The binder covered a patch of aromatic and aliphatic side chains, bordered by acidic residues, on a bacterial polymerase beta nucleotidyltransferase domain-containing protein. All structures described here were modelled, and all binding outcomes were predicted from those models rather than measured.

Target sequence: MTFGLNTAQTQILQSIFKKHLKTGVVIVYGSRVKDTYTKYSDIDLTLKETHLSLHQVEDLIDNIIESDFPYLCDIQLFENINNPSLLEHIDRMGEVFYRGDHNE

Starting minibinder, 80 residues: SMLEDFYRRLAARLREVGHDLNLRELQAIRDEADVDRVVAEVVRQRPLTPEEFAHLRRRLLNMVRMINRQRRKDAAAARQ

Modelled complex:
Amino acid sequence: MTFGLNTAQTQILQSIFKKHLKTGVVIVYGSRVKDTYTKYSDIDLTLKETHLSLHQVEDLIDNIIESDFPYLCDIQLFENINNPSLLEHIDRMGEVFYRGDHNE
Amino acid sequence: SMLEDFYRRLAARLREVGHDLNLRELQAIRDEADVDRVVAEVVRQRPLTPEEFAHLRRRLLNMVRMINRQRRKDAAAARQ
């Protein structure tokens, strides 16, 4: 299990990201990379260099909510993050979950 | 149950910002208008930065949407 997700759960998310991302990366951070999460913890994700608008991010989130994925994904555009402590955490601990370059 | 777990998570998120609701009050949060009323109450109790406000609102909206989806799934299962 990676980030507390099984293969089926990972495939649900990656299939949705494949539909929405043409470039850039999805980075997991927060409790899922600190090994402090519980079974019900949110999955903290940031989208870096994806060029998605906020409306496109909302559409992505809508697809996740309507899927069989069982956890809440808290998704932010990396370019919109202004909190210095959060940026430092993502830089130090963030891990690439999905790469949107179509070459998988 | 899944719904009970979702309400527990919703309660926890509100407690993080000092807003303690009982289960009946949590169950009354059904749509975007309800979320906006709850966020307005939180802001009255403590100021939030624009980033904190947007993050709280988005998180609560998405939790309510997951709850509503689970309600639909549970209702469908009960009809079988």

Two binder helices made the starting interface. On helix 1, Asp5 and Arg9 met target Tyr40, and Arg13 paired with target Asp42. On helix 4, Asn62, Met63 and Met66 covered the patch formed by target Ile65, Tyr71 and Leu72, while His55 and arginines 58, 59, 65, 69 and 72 engaged the surrounding carboxylates. Every change was made in the binder, and each variant was built from and compared with the incumbent, the best design up to that point.

Glutamate in place of Arg65, with valine in place of Met66, was predicted to be strongly deleterious. Arg65 had formed a salt bridge with target Asp62, and Met66 had lain across target Ile65, Tyr71 and Leu72. The variant could not be placed reliably. Charge repulsion and the shorter reach of valine were both plausible causes.

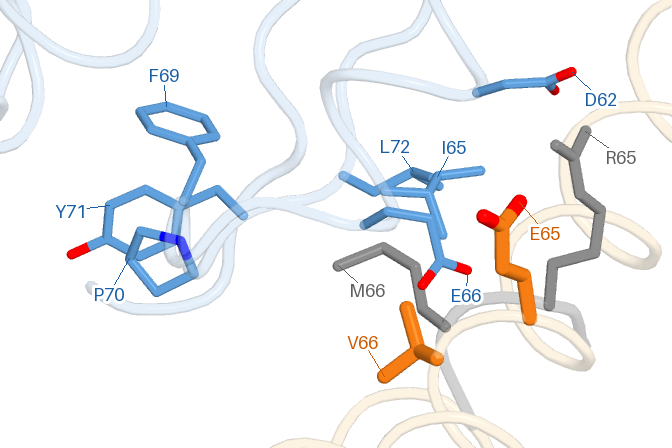
Glutamate in place of Arg65 and valine in place of Met66, overlaid on the earlier pose, with old side chains gray, new ones orange and target residues, including Asp62, Ile65 and Tyr71, blue. Each close-up shows one of several predicted models, with close polar atoms joined by dashes; the text follows the consensus of the predictions, so the two can differ.

Asparagine in place of Arg72 was predicted to be roughly neutral, and the starting design remained the incumbent. The arginine, toward the end of helix 4, had paired with target Glu66, whereas asparagine made no lasting contact. That salt bridge appeared dispensable, perhaps because binder Arg69 also engaged the glutamate.

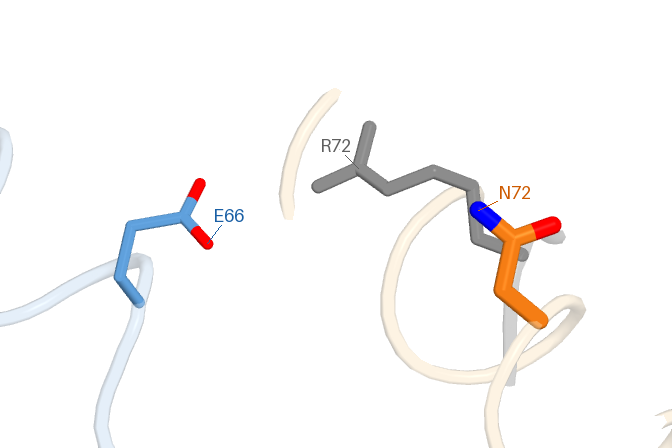
Asparagine in place of Arg72, with target Glu66.

With leucine in place of Glu51 and tryptophan in place of Asn62, computed binding went down sharply. On helix 4, Glu51 had only grazed target Asn82 and Asn83, while Asn62 had rested against target Ile65. No dependable complex emerged. Crowding by the large indole seemed the likelier cause, although the changes were not separated.

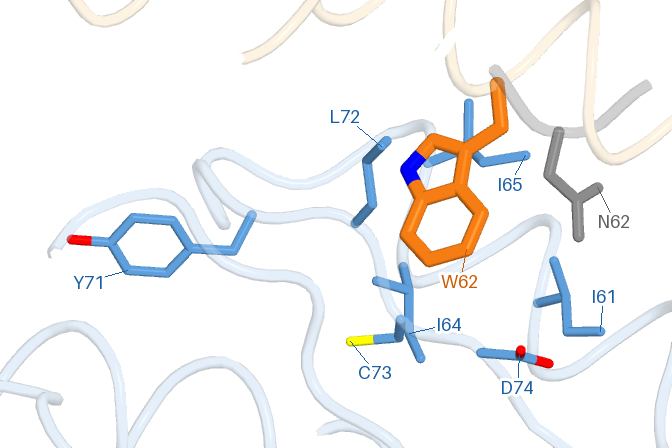
Tryptophan in place of Asn62, with target Ile61, Ile65 and Leu72.

Lysine in place of Arg9, together with leucine in place of Met66, made the modelled interaction much weaker. Arg9 had lain against target Tyr40 and hydrogen-bonded to its backbone, and Met66 had occupied the hydrophobic patch. The new contacts could not be established, but branched leucine may have fitted that surface less well than flexible methionine.

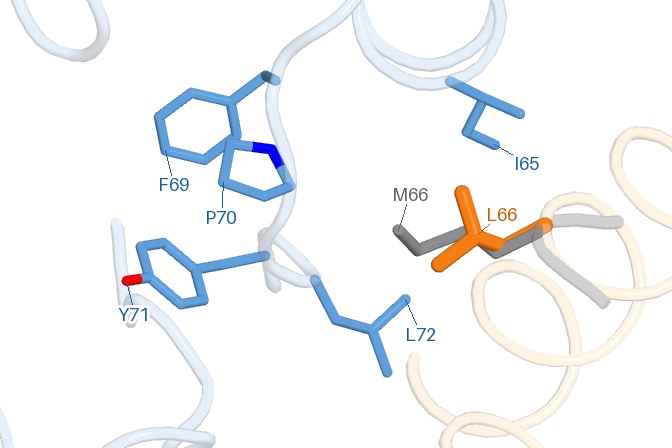
Leucine in place of Met66, with target Ile65, Tyr71 and Leu72.

The predicted effect of alanine in place of Asp5 and glutamine in place of Arg69 was strongly negative. Asp5 had hydrogen-bonded to target Tyr40. Arg69 had paired with target Glu66 and Asp68 and bonded to the target backbone from Ile65 to Ser67. The variant found no convincing binding mode, possibly because polar contacts on both helices were disturbed at once.

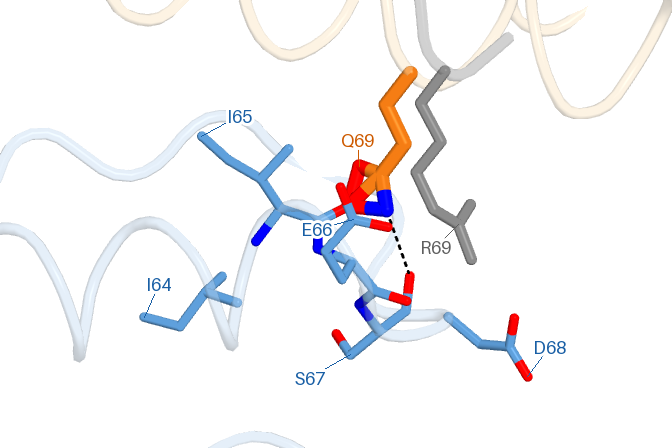
Glutamine in place of Arg69, with target Glu66, Ser67 and Asp68.

A variant with glutamine in place of Arg8 and valine in place of Arg69 was predicted to bind far better and became the incumbent. On helix 1, Arg8 had made no persistent contact, whereas Gln8 hydrogen-bonded to target Tyr40. Val69 gave up the arginine's salt bridges and backbone bonds and simply rested against target Glu66. That polar network was evidently not essential, though the gain could not be assigned to either change alone.

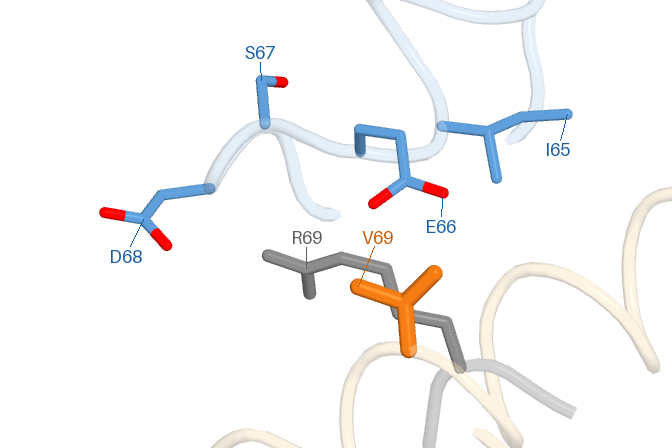
Valine in place of Arg69, with target Ile65, Glu66, Ser67 and Asp68.

Tyrosine in place of Phe6 and valine in place of Arg65 lowered computed binding greatly. In the incumbent, Phe6 on helix 1 touched target Pro70, and Arg65 both paired with target Asp62 and lay along target Ile65. The variant's position on the target was uncertain. Valine could not supply the charge, and the added hydroxyl may have suited the nonpolar contact poorly.

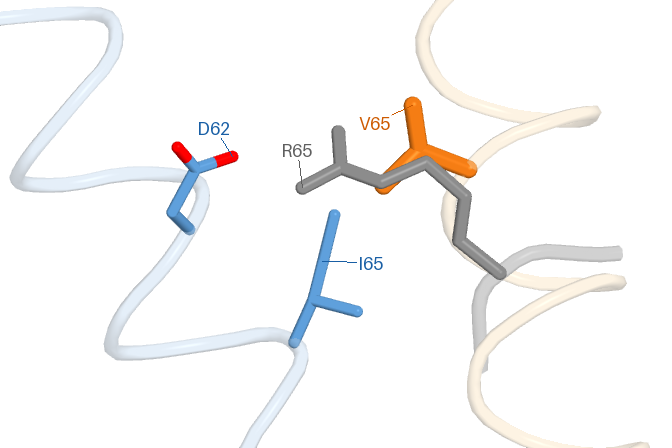
Valine in place of Arg65, with target Asp62 and Ile65.

With tryptophan in place of Arg58 and aspartate in place of Lys73, the modelled interaction became far weaker. On helix 4, Arg58 had paired with target Asp74, and Lys73 had engaged target Asp68 and the backbone of target Ser67. No trustworthy complex was obtained. Removing positive charges and adding a negative one probably worked against this acidic surface.

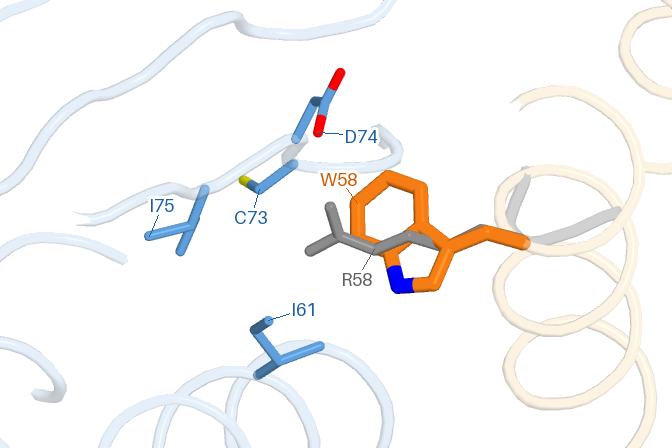
Tryptophan in place of Arg58, overlaid on the earlier pose, with target Ile61 and Asp74.

Leucine in place of Phe6, combined with lysine in place of Arg9, was predicted to be deleterious. Leucine scarcely reached target Pro70, against which the phenyl ring had rested. Lysine kept the incumbent arginine's contact with target Tyr40 and its hydrogen bond to the Pro70 backbone, but lost target Tyr71. Thinner packing at either position could have explained the decline.

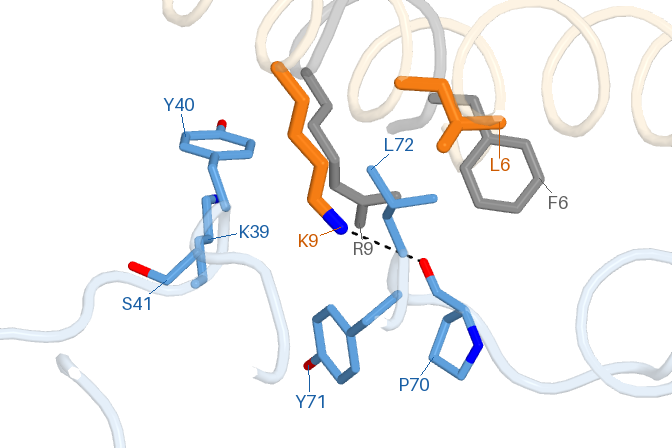
Leucine in place of Phe6 and lysine in place of Arg9, with target Tyr40, Pro70 and Tyr71.

For isoleucine in place of both Asp5 and Arg9, the predicted effect was negative. Position 5 held no stable contact before or after. Ile9 still touched target Tyr40, but lost target Tyr71 and the bond to the backbone of target Pro70, suggesting that a purely nonpolar side chain did only part of the job there.

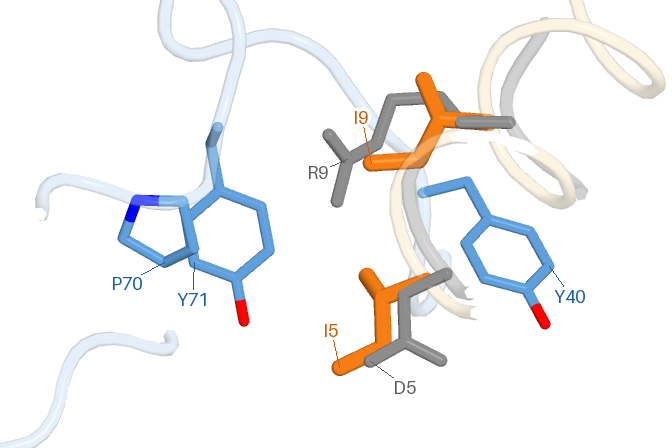
Isoleucine in place of Asp5 and Arg9, with target Tyr40, Pro70 and Tyr71.

Tyrosine in place of Arg65 and leucine in place of Met66 gave a variant predicted to bind much worse. Its contacts could not be modelled with confidence. Tyrosine lacked the charge that had paired with target Asp62, and leucine altered the shape presented to target Ile65, Tyr71 and Leu72. Both leucine variants at position 66 fared badly, but each carried a second change.

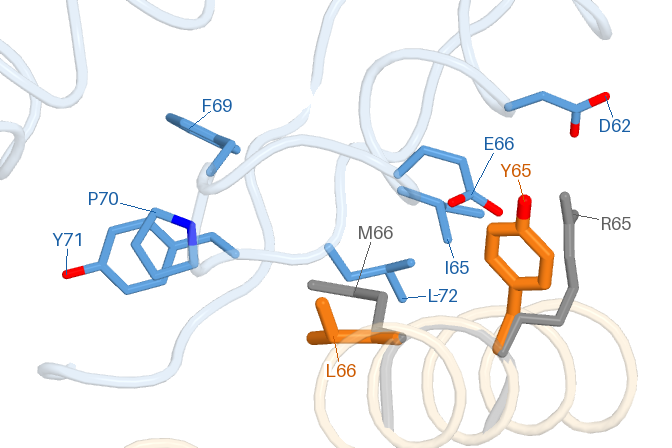
Tyrosine in place of Arg65 and leucine in place of Met66, overlaid on the earlier pose, with target Asp62, Ile65 and Leu72.

Glutamine in place of Arg9, made alone, was predicted to be strongly beneficial and was carried forward. Like arginine, it lay against target Tyr40 and Tyr71 and hydrogen-bonded to the backbone of target Pro70. Elsewhere, binder Met2 gained contact with target Asp68, and binder Lys73 bonded to the backbone of target Glu66. The unchanged local contacts did not explain the gain, though a shorter, neutral donor may have let the binder settle better.

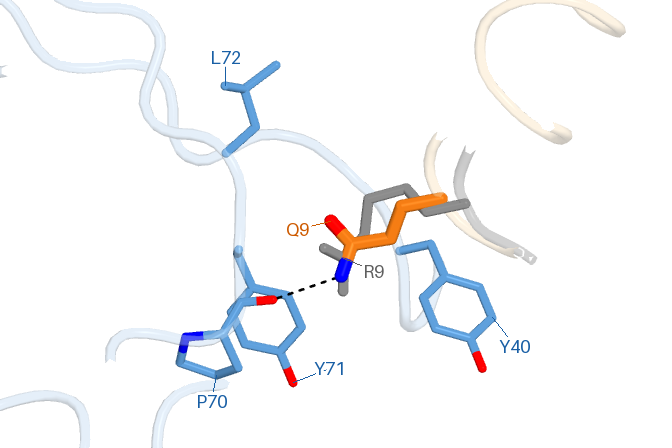
Glutamine in place of Arg9, with target Tyr40, Pro70, Tyr71 and Leu72.

With tryptophan in place of Met63 and aspartate in place of Arg65, computed binding fell steeply. Trp63 leaned on target Leu72, which methionine had only brushed. Asp65 still touched target Ile65, but put a negative charge beside target Asp62, where a salt bridge had been. That repulsion, with lost packing by binder Met2 and Arg13, may have outweighed the new contacts.

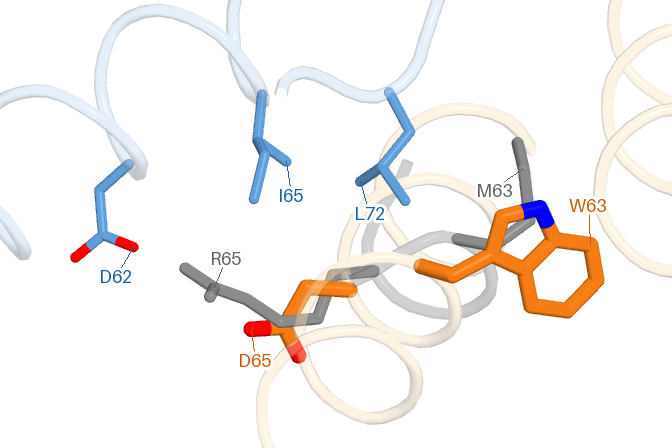
Tryptophan in place of Met63 and aspartate in place of Arg65, with target Asp62, Ile65 and Leu72.

Phenylalanine in place of Asn62 and valine in place of Arg65 had a large negative predicted effect. The contact at binder position 62 moved from target Ile65 to target Leu72, which binder Arg13 and Arg59 no longer touched. Val65 retained target Ile65 but lost the salt bridge to target Asp62. The ring may have displaced its neighbours, and nonpolar contact apparently did not compensate.

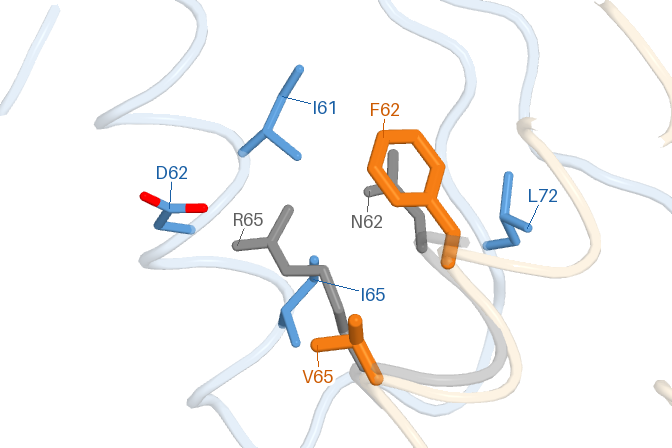
Phenylalanine in place of Asn62 and valine in place of Arg65, with target Asp62, Ile65 and Leu72.

Histidine in place of Arg59 and serine in place of Lys73 weakened the modelled interaction greatly. Arg59 had paired with target Asp42 and covered target Leu72, whereas histidine hydrogen-bonded to Asp42 and touched target Asp74. Serine lost the lysine's backbone bonds and its salt bridge to target Asp68. The loss of long, cationic side chains was the likely cause.

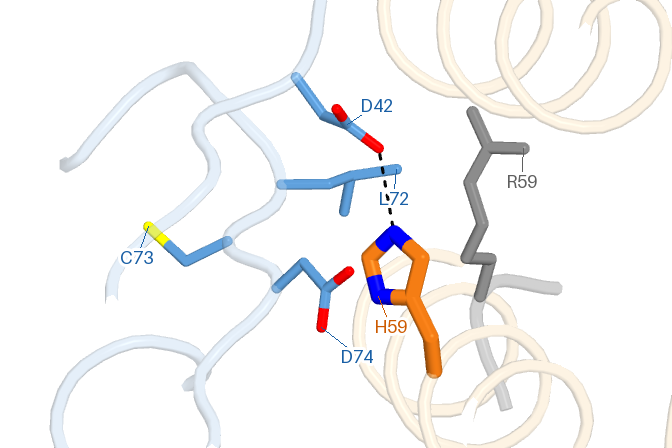
Histidine in place of Arg59, with target Asp42, Leu72 and Asp74.

A variant carrying valine in place of Asp5 and isoleucine in place of Arg59 was predicted to bind far worse. Val5 made fuller contact with target Tyr40, and Ile59 sat against target Leu72 and Asp74, but the salt bridge to target Asp42 disappeared. This again suggested a need for positive charge at binder position 59.

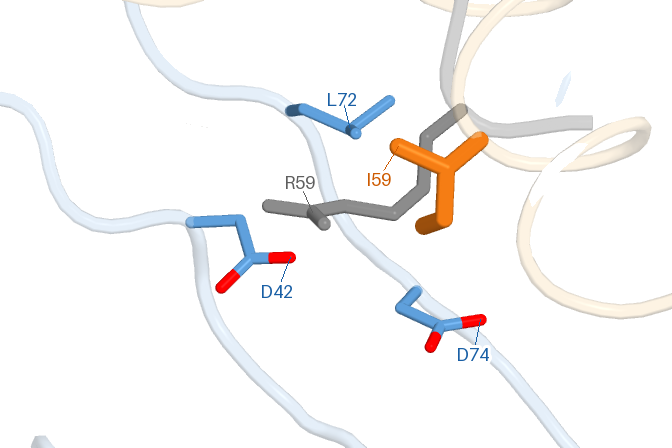
Isoleucine in place of Arg59, with target Asp42, Leu72 and Asp74.

Tryptophan in place of Gln9, with tyrosine in place of Met66, was predicted to be severely deleterious. Both original residues had contacted target Tyr71, and Gln9 had also bonded to the backbone of target Pro70. Modelling gave no well-defined complex, perhaps because the bulky rings overfilled the centre of the interface.

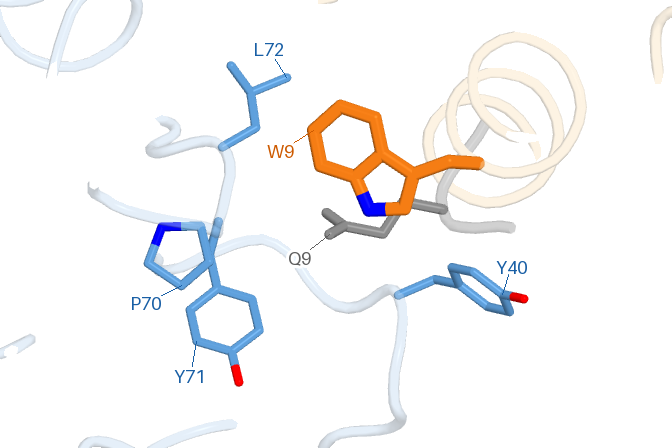
Tryptophan in place of Gln9, with target Tyr40, Pro70 and Tyr71.

With phenylalanine in place of Asp5 and isoleucine in place of Arg13, computed binding went up, and both changes were kept. Asp5 had hardly reached target Tyr40, whereas Phe5 nestled against target Lys39, Tyr40, Pro70 and Tyr71. Ile13 only skimmed target Asp42 and Leu72, giving up the arginine's salt bridge and packing. Binder Gln9 gained a bond to the Leu72 backbone, while binder Met2 lost target Asp68. The aromatic packing plausibly outweighed the losses, but neither change was tested alone.

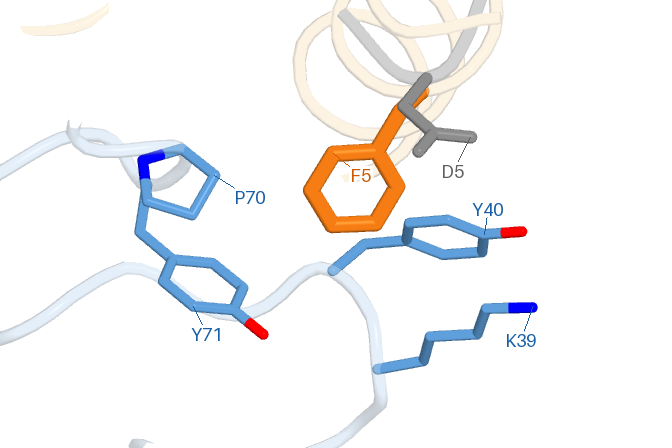
Phenylalanine in place of Asp5, with target Lys39, Tyr40, Pro70 and Tyr71.

This variant was the best overall and was predicted to bind far better than the starting design, from which it differed by Phe5, Gln8, Gln9, Ile13 and Val69.

Final sequence: SMLEFFYQQLAAILREVGHDLNLRELQAIRDEADVDRVVAEVVRQRPLTPEEFAHLRRRLLNMVRMINVQRRKDAAAARQ

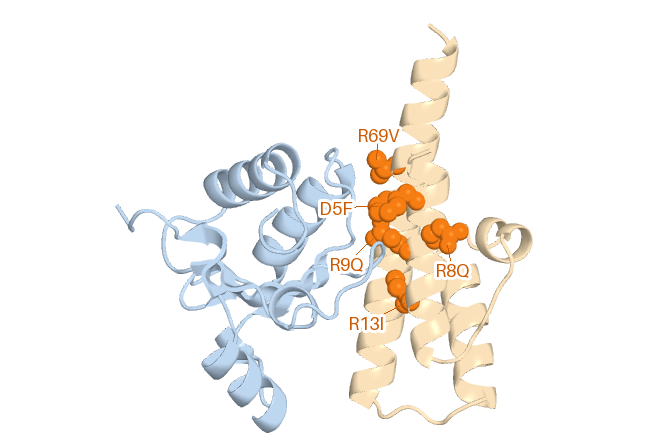
The whole final complex, with the target pale blue, the binder pale orange and side chains that differ from the start shown as orange spheres.

On binder helix 1, the predictions favored aromatic and neutral polar side chains against target Tyr40, Pro70 and Tyr71: phenylalanine at positions 5 and 6, and glutamine at 8 and 9. The clearest evidence concerned Gln9, which combined packing with backbone hydrogen bonding and was the only predicted improvement isolated as a single change. Variants with lysine, isoleucine or tryptophan there all fared worse.

On helix 4, the predictions favored a flexible methionine at position 66 over target Ile65, Tyr71 and Leu72, flanked by long, positively charged side chains. Binder Arg58, Arg59, Arg65 and Lys73 paired with target Asp74, Asp42, Asp62 and Asp68, respectively, although support for each came from paired changes. Not every salt bridge was needed, since the best design lacked arginine at 13 and 69, and its removal at 72 was about neutral. The changes to avoid, on these predictions, were acidic residues facing the target's carboxylates, loss of charge at binder positions 59 or 65, branched replacements for Met66, and bulky rings at binder positions 9, 62 or 66.